Engineer: This site on S-adenosylmethionine decarboxylase proenzyme, from Chloroflexota, mixes greasy side chains with histidines and acids across its strands and loops. How does a binder cover the greasy parts without stranding the polar ones?

The target is MLIVWSTELHLLVDGHSSESNLLKDADKIQDLLDQLPGLIDMVKISKPFVVEYTDGISKIDWGITGFVLIAESHISIHTFPERNYVNIDVFSCKEFDYTNVADKVAGAFRLVEYNVTVLERGIEYLNRSTDDLPVIRQSFNSSENGR

The starting 69-residue minibinder is SYEEKIREFARKAKNYFNKFKKTGDKEYFEKFMMYMGLYLGYYSQFGSIPSNDPLVKEQRKILKEAAKI

Modelled complex:
Amino acid sequence: MLIVWSTELHLLVDGHSSESNLLKDADKIQDLLDQLPGLIDMVKISKPFVVEYTDGISKIDWGITGFVLIAESHISIHTFPERNYVNIDVFSCKEFDYTNVADKVAGAFRLVEYNVTVLERGIEYLNRSTDDLPVIRQSFNSSENGR
Amino acid sequence: SYEEKIREFARKAKNYFNKFKKTGDKEYFEKFMMYMGLYLGYYSQFGSIPSNDPLVKEQRKILKEAAKI
Repeated sequence: MLIVWSTELHLLVDGHSSESNLLKDADKIQDLLDQLPGLIDMVKISKPFVVEYTDGISKIDWGITGFVLIAESHISIHTFPERNYVNIDVFSCKEFDYTNVADKVAGAFRLVEYNVTVLERGIEYLNRSTDDLPVIRQSFNSSENGR
Repeated sequence: SYEEKIREFARKAKNYFNKFKKTGDKEYFEKFMMYMGLYLGYYSQFGSIPSNDPLVKEQRKILKEAAKI
């Protein structure tokens, strides 16, 4: 039996912003979600949905959550203004230019300490324990070293 | 545990989506979107729920249905 070859890439950008008001700006987040599918050469199948949330895991976890759907893929943004923190999740059924996307979102939220993680997820179910390791994990700190 | 909370967010997202489908009430759709967003955000950070888990497959199906709205 021929295994269907499918490489699902999962880009995670998570970190802290130098400008916390960006994390409360639902319109900016919606605009970003409108733009990001084009950066990965994909077409939205719905307009972005953006909503304020108040029921996070911690009582200080409130903010904006939004996502946009692109075929069998999605992009989501979830902000934590009290933590000055944001995560962006790009899940794609095919390869995409994750460096370009990471740079775009890091700029949009003015991230200063953040991580860029790329995970590969297969169509068979890889062991989710130790062997689901990141393909790439990079840490950035723009206030250090200037690199 | 974070896994337990992530699973709870997924179940809440499903429940509110079903309520929205039955009633058309926008508040249920907003709650669905909130809990789906929480699920997606935390699920990706903690990798403790495998991609073949029935809950993960179900959430993907729900997202596809939501995209038609």

Analyst: Every structure and outcome here is computed, and none is measured. The binder's second helix makes most of the contacts, reaching target Phe49, Phe67, His74 and Asp89. Its first helix meets target Ile57, and its third reaches Leu69 and Glu72.

Engineer: How does M33K affect binding?

Analyst: Predicted binding is unchanged. Binder Met33, in the second helix, lies against target Phe49 and Phe67. Lysine keeps Phe49 and trades Phe67 for Val51, its hydrocarbon stem perhaps standing in for methionine. The binder shifts, gaining and losing contacts elsewhere.

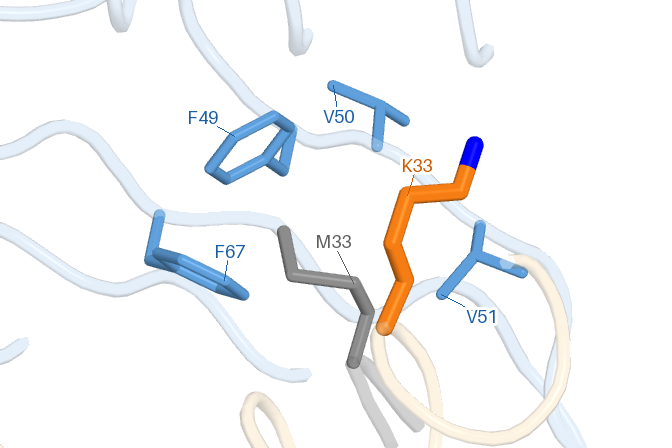
M33K beside target Phe49, Val51 and Phe67, with the old side chain gray, the new one orange and target residues blue. The close-ups each come from a single predicted structure, whose polar contacts are dashed; the discussion ignores those that don't recur across predictions.

Engineer: Is K57I an improvement?

Analyst: No, it is modelled as neither better nor worse. At this third-helix position, neither lysine nor isoleucine makes lasting contact with the target.

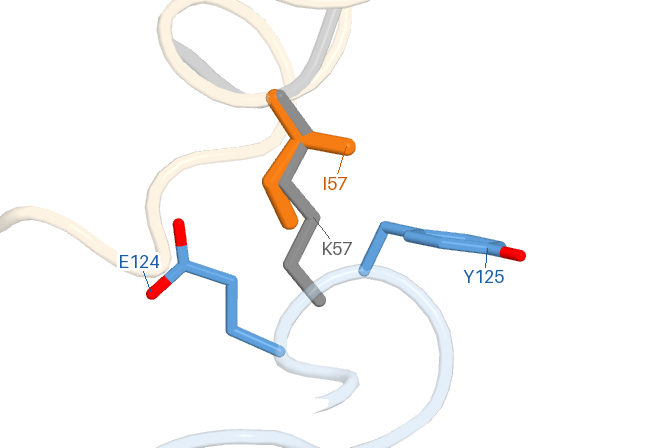
K57I near target Glu124 and Tyr125, with the old binder overlaid on the new pose.

Engineer: Is S44T worth synthesizing for tighter binding?

Analyst: Probably not; predicted binding looks unchanged. In the second helix, threonine keeps serine's hydrogen bond to target Asp89 and also nestles against that residue, while binder Leu38 loses target His78.

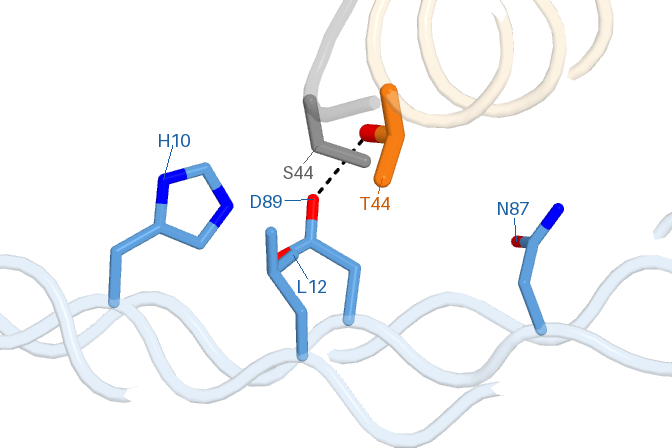
S44T with target Leu12, Asn87 and Asp89.

Engineer: Assume L63H goes in. Does binding drop?

Analyst: Yes, it is predicted to drop. Binder Leu63, in the third helix, grazes target Phe67, Leu69 and His74. The histidine mutant has no reliable placement, so I can only infer that a polar ring suits this largely greasy spot poorly.

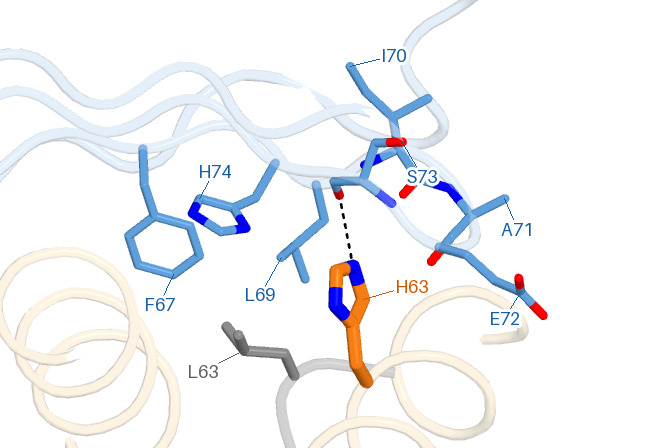
L63H with target Phe67, Leu69 and His74.

Engineer: Would S51V loosen the grip?

Analyst: No, the modelled grip stays the same. Binder Ser51, in a loop, only brushes target Arg121. Valine rests against it more fully, to no evident benefit.

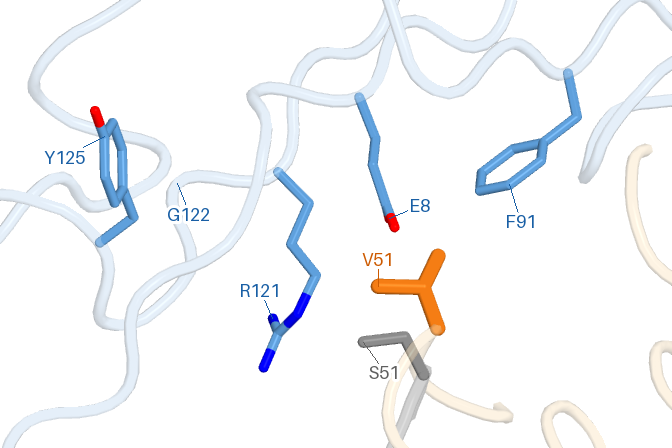
S51V near target Arg121 and Tyr125.

Engineer: What is the outcome of G37H?

Analyst: Impaired binding is predicted. Binder Gly37, in the second helix, skims target Thr65, Phe67 and His78. With histidine, the binder's position becomes uncertain. Glycine may allow a close approach that a ring obstructs.

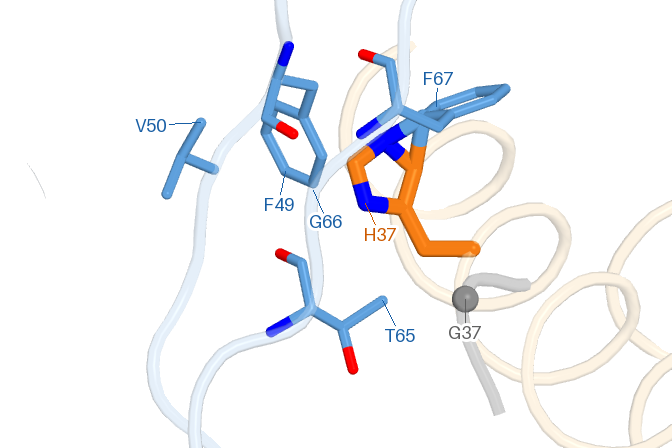
G37H with target Thr65, Gly66 and Phe67.

Engineer: Does L38D improve binding?

Analyst: No, it is a predicted regression. Binder Leu38, in the second helix, lies against target Tyr53 and His78, whereas the aspartate mutant finds no dependable pose. Replacing hydrocarbon with a charge that is costly to bury is a plausible cause.

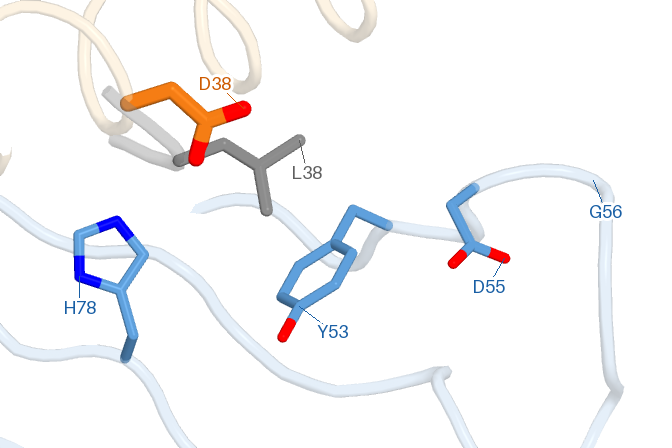
L38D with target Tyr53, Asp55 and His78.

Engineer: Is Y43Q worth making?

Analyst: Probably not, as computed binding holds level. Binder Tyr43, in the second helix, only skims target Arg121, so little seems lost when glutamine makes no stable contact.

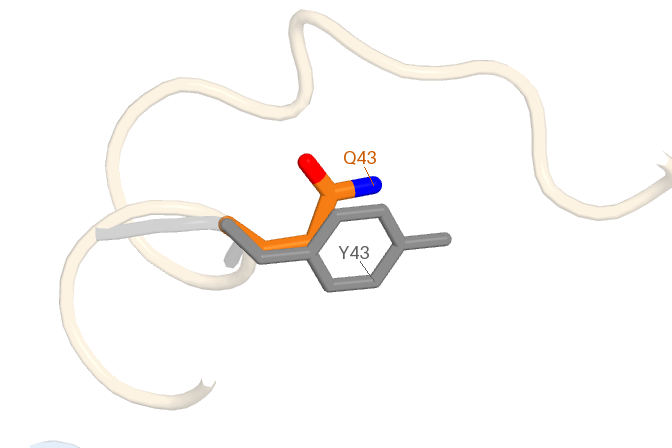
Y43Q with the old binder overlaid on the new pose and no target residue close enough to draw.

Engineer: Suppose G37R is introduced. Does binding fall?

Analyst: Yes, it is predicted to fall. Glycine's light contact with target Thr65, Phe67 and His78 again gives way to an unresolved pose. Arginine is flexible, but it probably needs more room than there is.

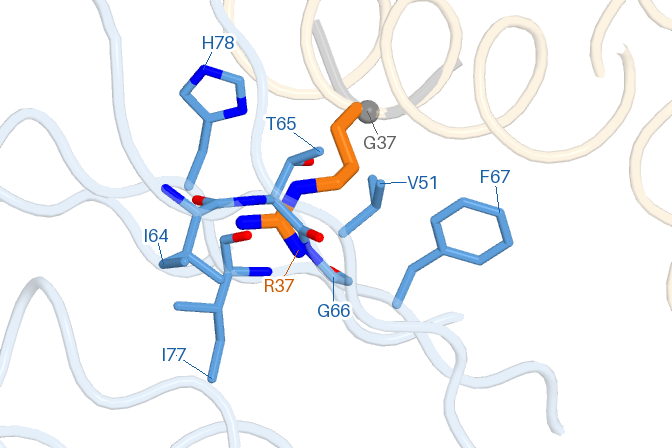
G37R overlaid on the earlier design's pose, among target Thr65, Phe67 and His78.

Engineer: Would the S48N mutant lose grip?

Analyst: No, its grip is expected to stay the same. Neither serine nor asparagine in this binder loop engages the target consistently.

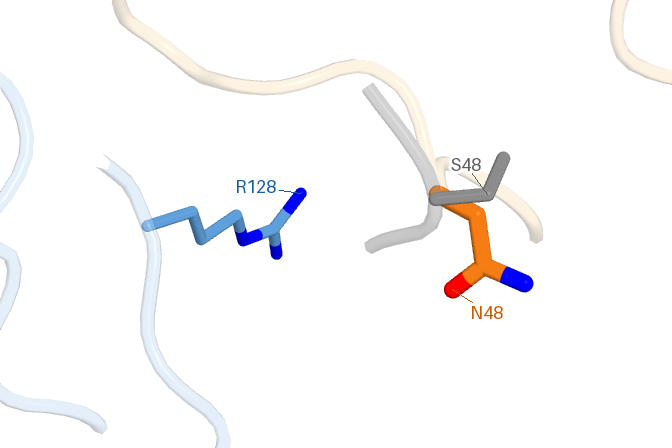
S48N near target Arg128.

Engineer: How would you characterise I49M?

Analyst: Binding is unchanged in the prediction. Neither residue at this loop position holds a target contact. The binder does shift: its Phe29 and Met33 gain target Leu69, while contacts such as its Lys5 with target Ile57 disappear. The starting design remains the current lead.

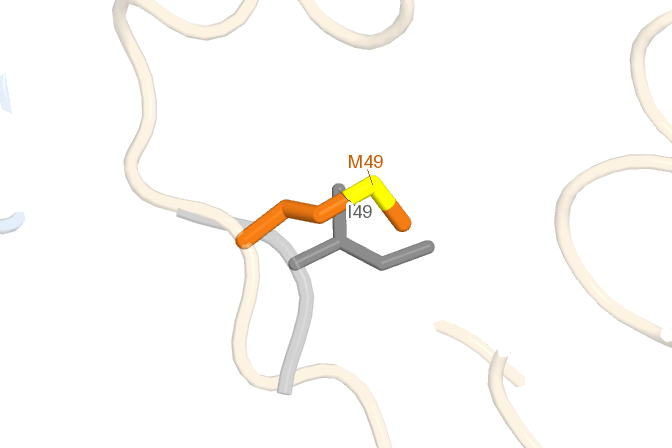
I49M with the old binder overlaid on the new pose and no target residue near enough to draw.

Engineer: Is F32W an improvement?

Analyst: Yes, a predicted improvement. Binder Phe32, in the second helix, has no persistent target contact, but tryptophan settles against target Phe49 and Phe67. Its larger ring system seems to span the gap to this aromatic patch. This mutant becomes the current lead.

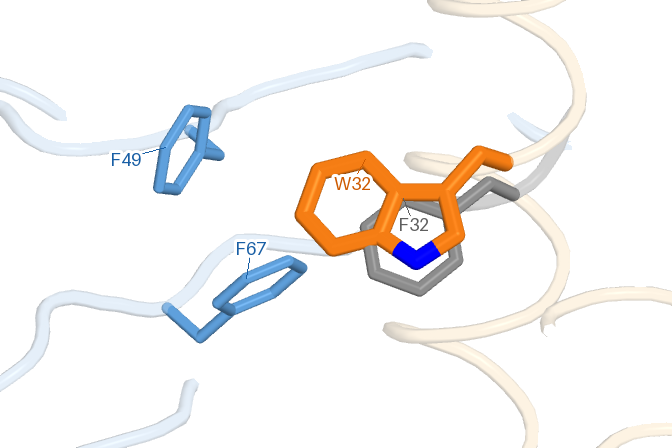
F32W with target Phe49 and Phe67.

Engineer: Is adding Q45R worth a synthesis?

Analyst: Yes, likely so; the predicted gain is large. Binder Gln45, late in the second helix, hydrogen-bonds to target Tyr85. Arginine instead forms salt bridges with target Asp14 and Asp89, hydrogen-bonds to the backbone of Val13 and Ile88, and lies along Leu12 and Asn87. A long side chain ending in a positive hydrogen-bond donor appears well matched to this acidic spot.

The binder shifts too, bringing its Ser44 against target Phe91 and costing some contacts with target Ile57 and Asp61. The current lead now carries F32W and Q45R.

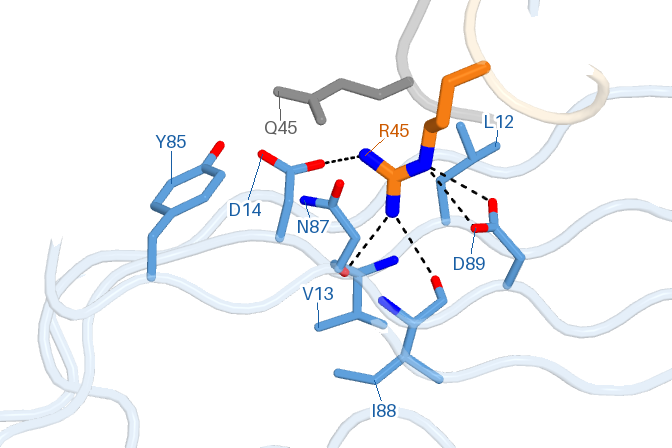
Q45R with target Leu12, Asp14, Tyr85 and Asp89.

Engineer: Assume L40A is added. Does binding drop?

Analyst: Yes, it is predicted to drop sharply. Binder Leu40, in the second helix, sits against target Phe67 and His74, while alanine hardly reaches His74. The binder moves, and its Phe29 and Trp32 leave the aromatic patch. New contacts elsewhere don't compensate, suggesting that leucine's bulk helps seat the helix.

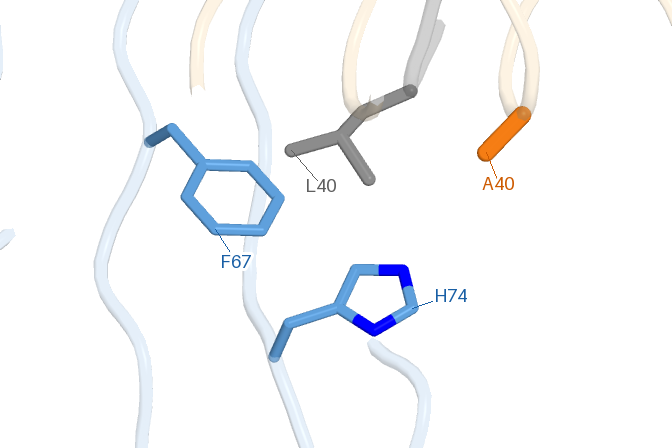
L40A with target Phe67 and His74.

Engineer: Would G37S loosen the grip?

Analyst: Yes, the modelled grip loosens greatly. Serine keeps glycine's backbone hydrogen bond to target His78, adds side-chain bonds to Thr65 and His78, and presses against Phe67. However, binder Tyr2 and Lys5 lose target Ile57, and binder Tyr35 loses its hydrogen bond to target Asp55. As with histidine and arginine, a side chain here may stop the binder from seating properly.

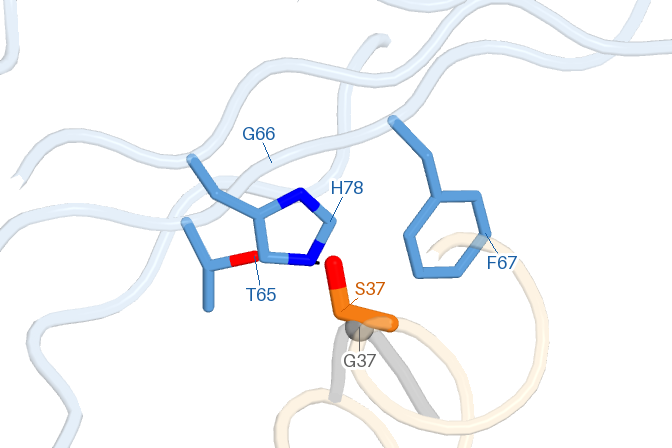
G37S with target Thr65, Phe67 and His78.

Engineer: What does A67Q do to binding?

Analyst: It impairs predicted binding. In the current lead, Ala67 of the third helix touches target Ser46. Glutamine meets target Ile45 and Leu69 instead. A polar amide may sit poorly there, but the contacts don't settle the cause.

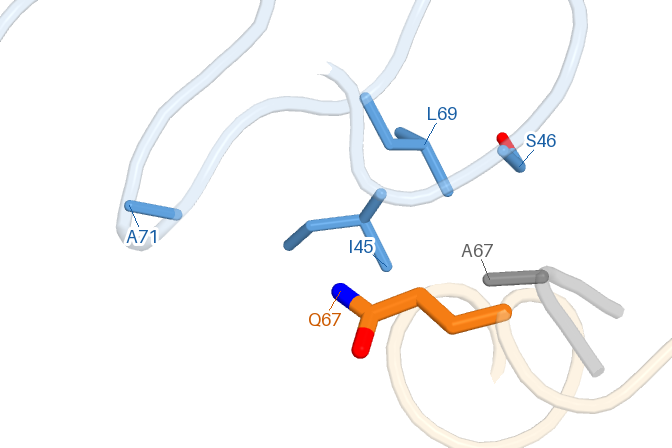
A67Q with target Ile45, Ser46 and Leu69.

Engineer: Does F9Y improve binding?

Analyst: Yes, it is a computed improvement. Binder Phe9, in the first helix, just brushes target Asp55. Tyrosine's hydroxyl can donate a hydrogen bond, and it makes one to that residue's backbone. This probably explains the gain, although binder Ser44 stops resting against target Asp89. The swap is kept.

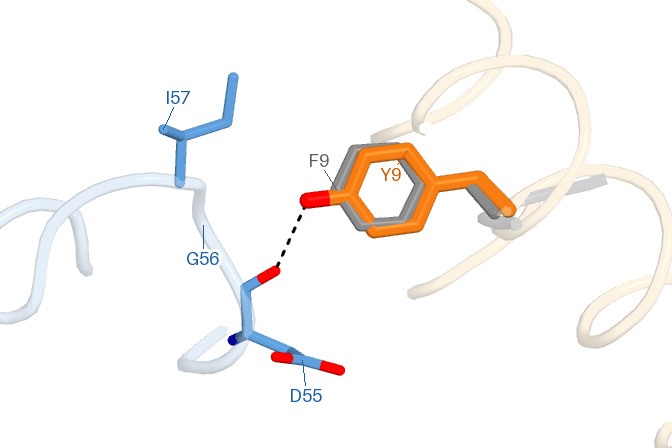
F9Y with target Asp55, Gly56 and Ile57.

Engineer: Which design comes out best overall?

Analyst: The one with F32W, Q45R and F9Y, which has a confidently modelled interface and is predicted to bind far better than the start.

Its sequence is SYEEKIREYARKAKNYFNKFKKTGDKEYFEKWMMYMGLYLGYYSRFGSIPSNDPLVKEQRKILKEAAKI

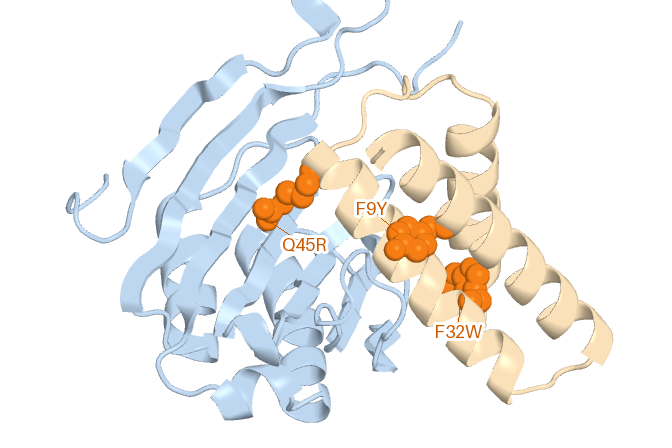
The whole final complex, with the target pale blue, the binder pale orange and side chains that differ from the start as orange spheres.

Engineer: So what does this target want from a binder?

Analyst: The predictions favor a closely seated second helix. They favor arginine at binder position 45 for target Asp14 and Asp89, tryptophan at 32 for Phe49 and Phe67, and leucine at 40 for Phe67 and His74. They also favor glycine at 37 beside target His78, leucines at 38 and 63 for Tyr53 and Leu69, and tyrosine at 9 to bond with the Asp55 backbone.

They disfavor adding a side chain at binder position 37, shrinking Leu40, making Leu38 acidic, or putting histidine at 63 or glutamine at 67. The swaps at 33 and 44, and at the peripheral positions 43, 48, 49, 51 and 57, make little predicted difference. Extra contacts alone are a poor guide, since a swap can gain them locally while the binder loses others elsewhere.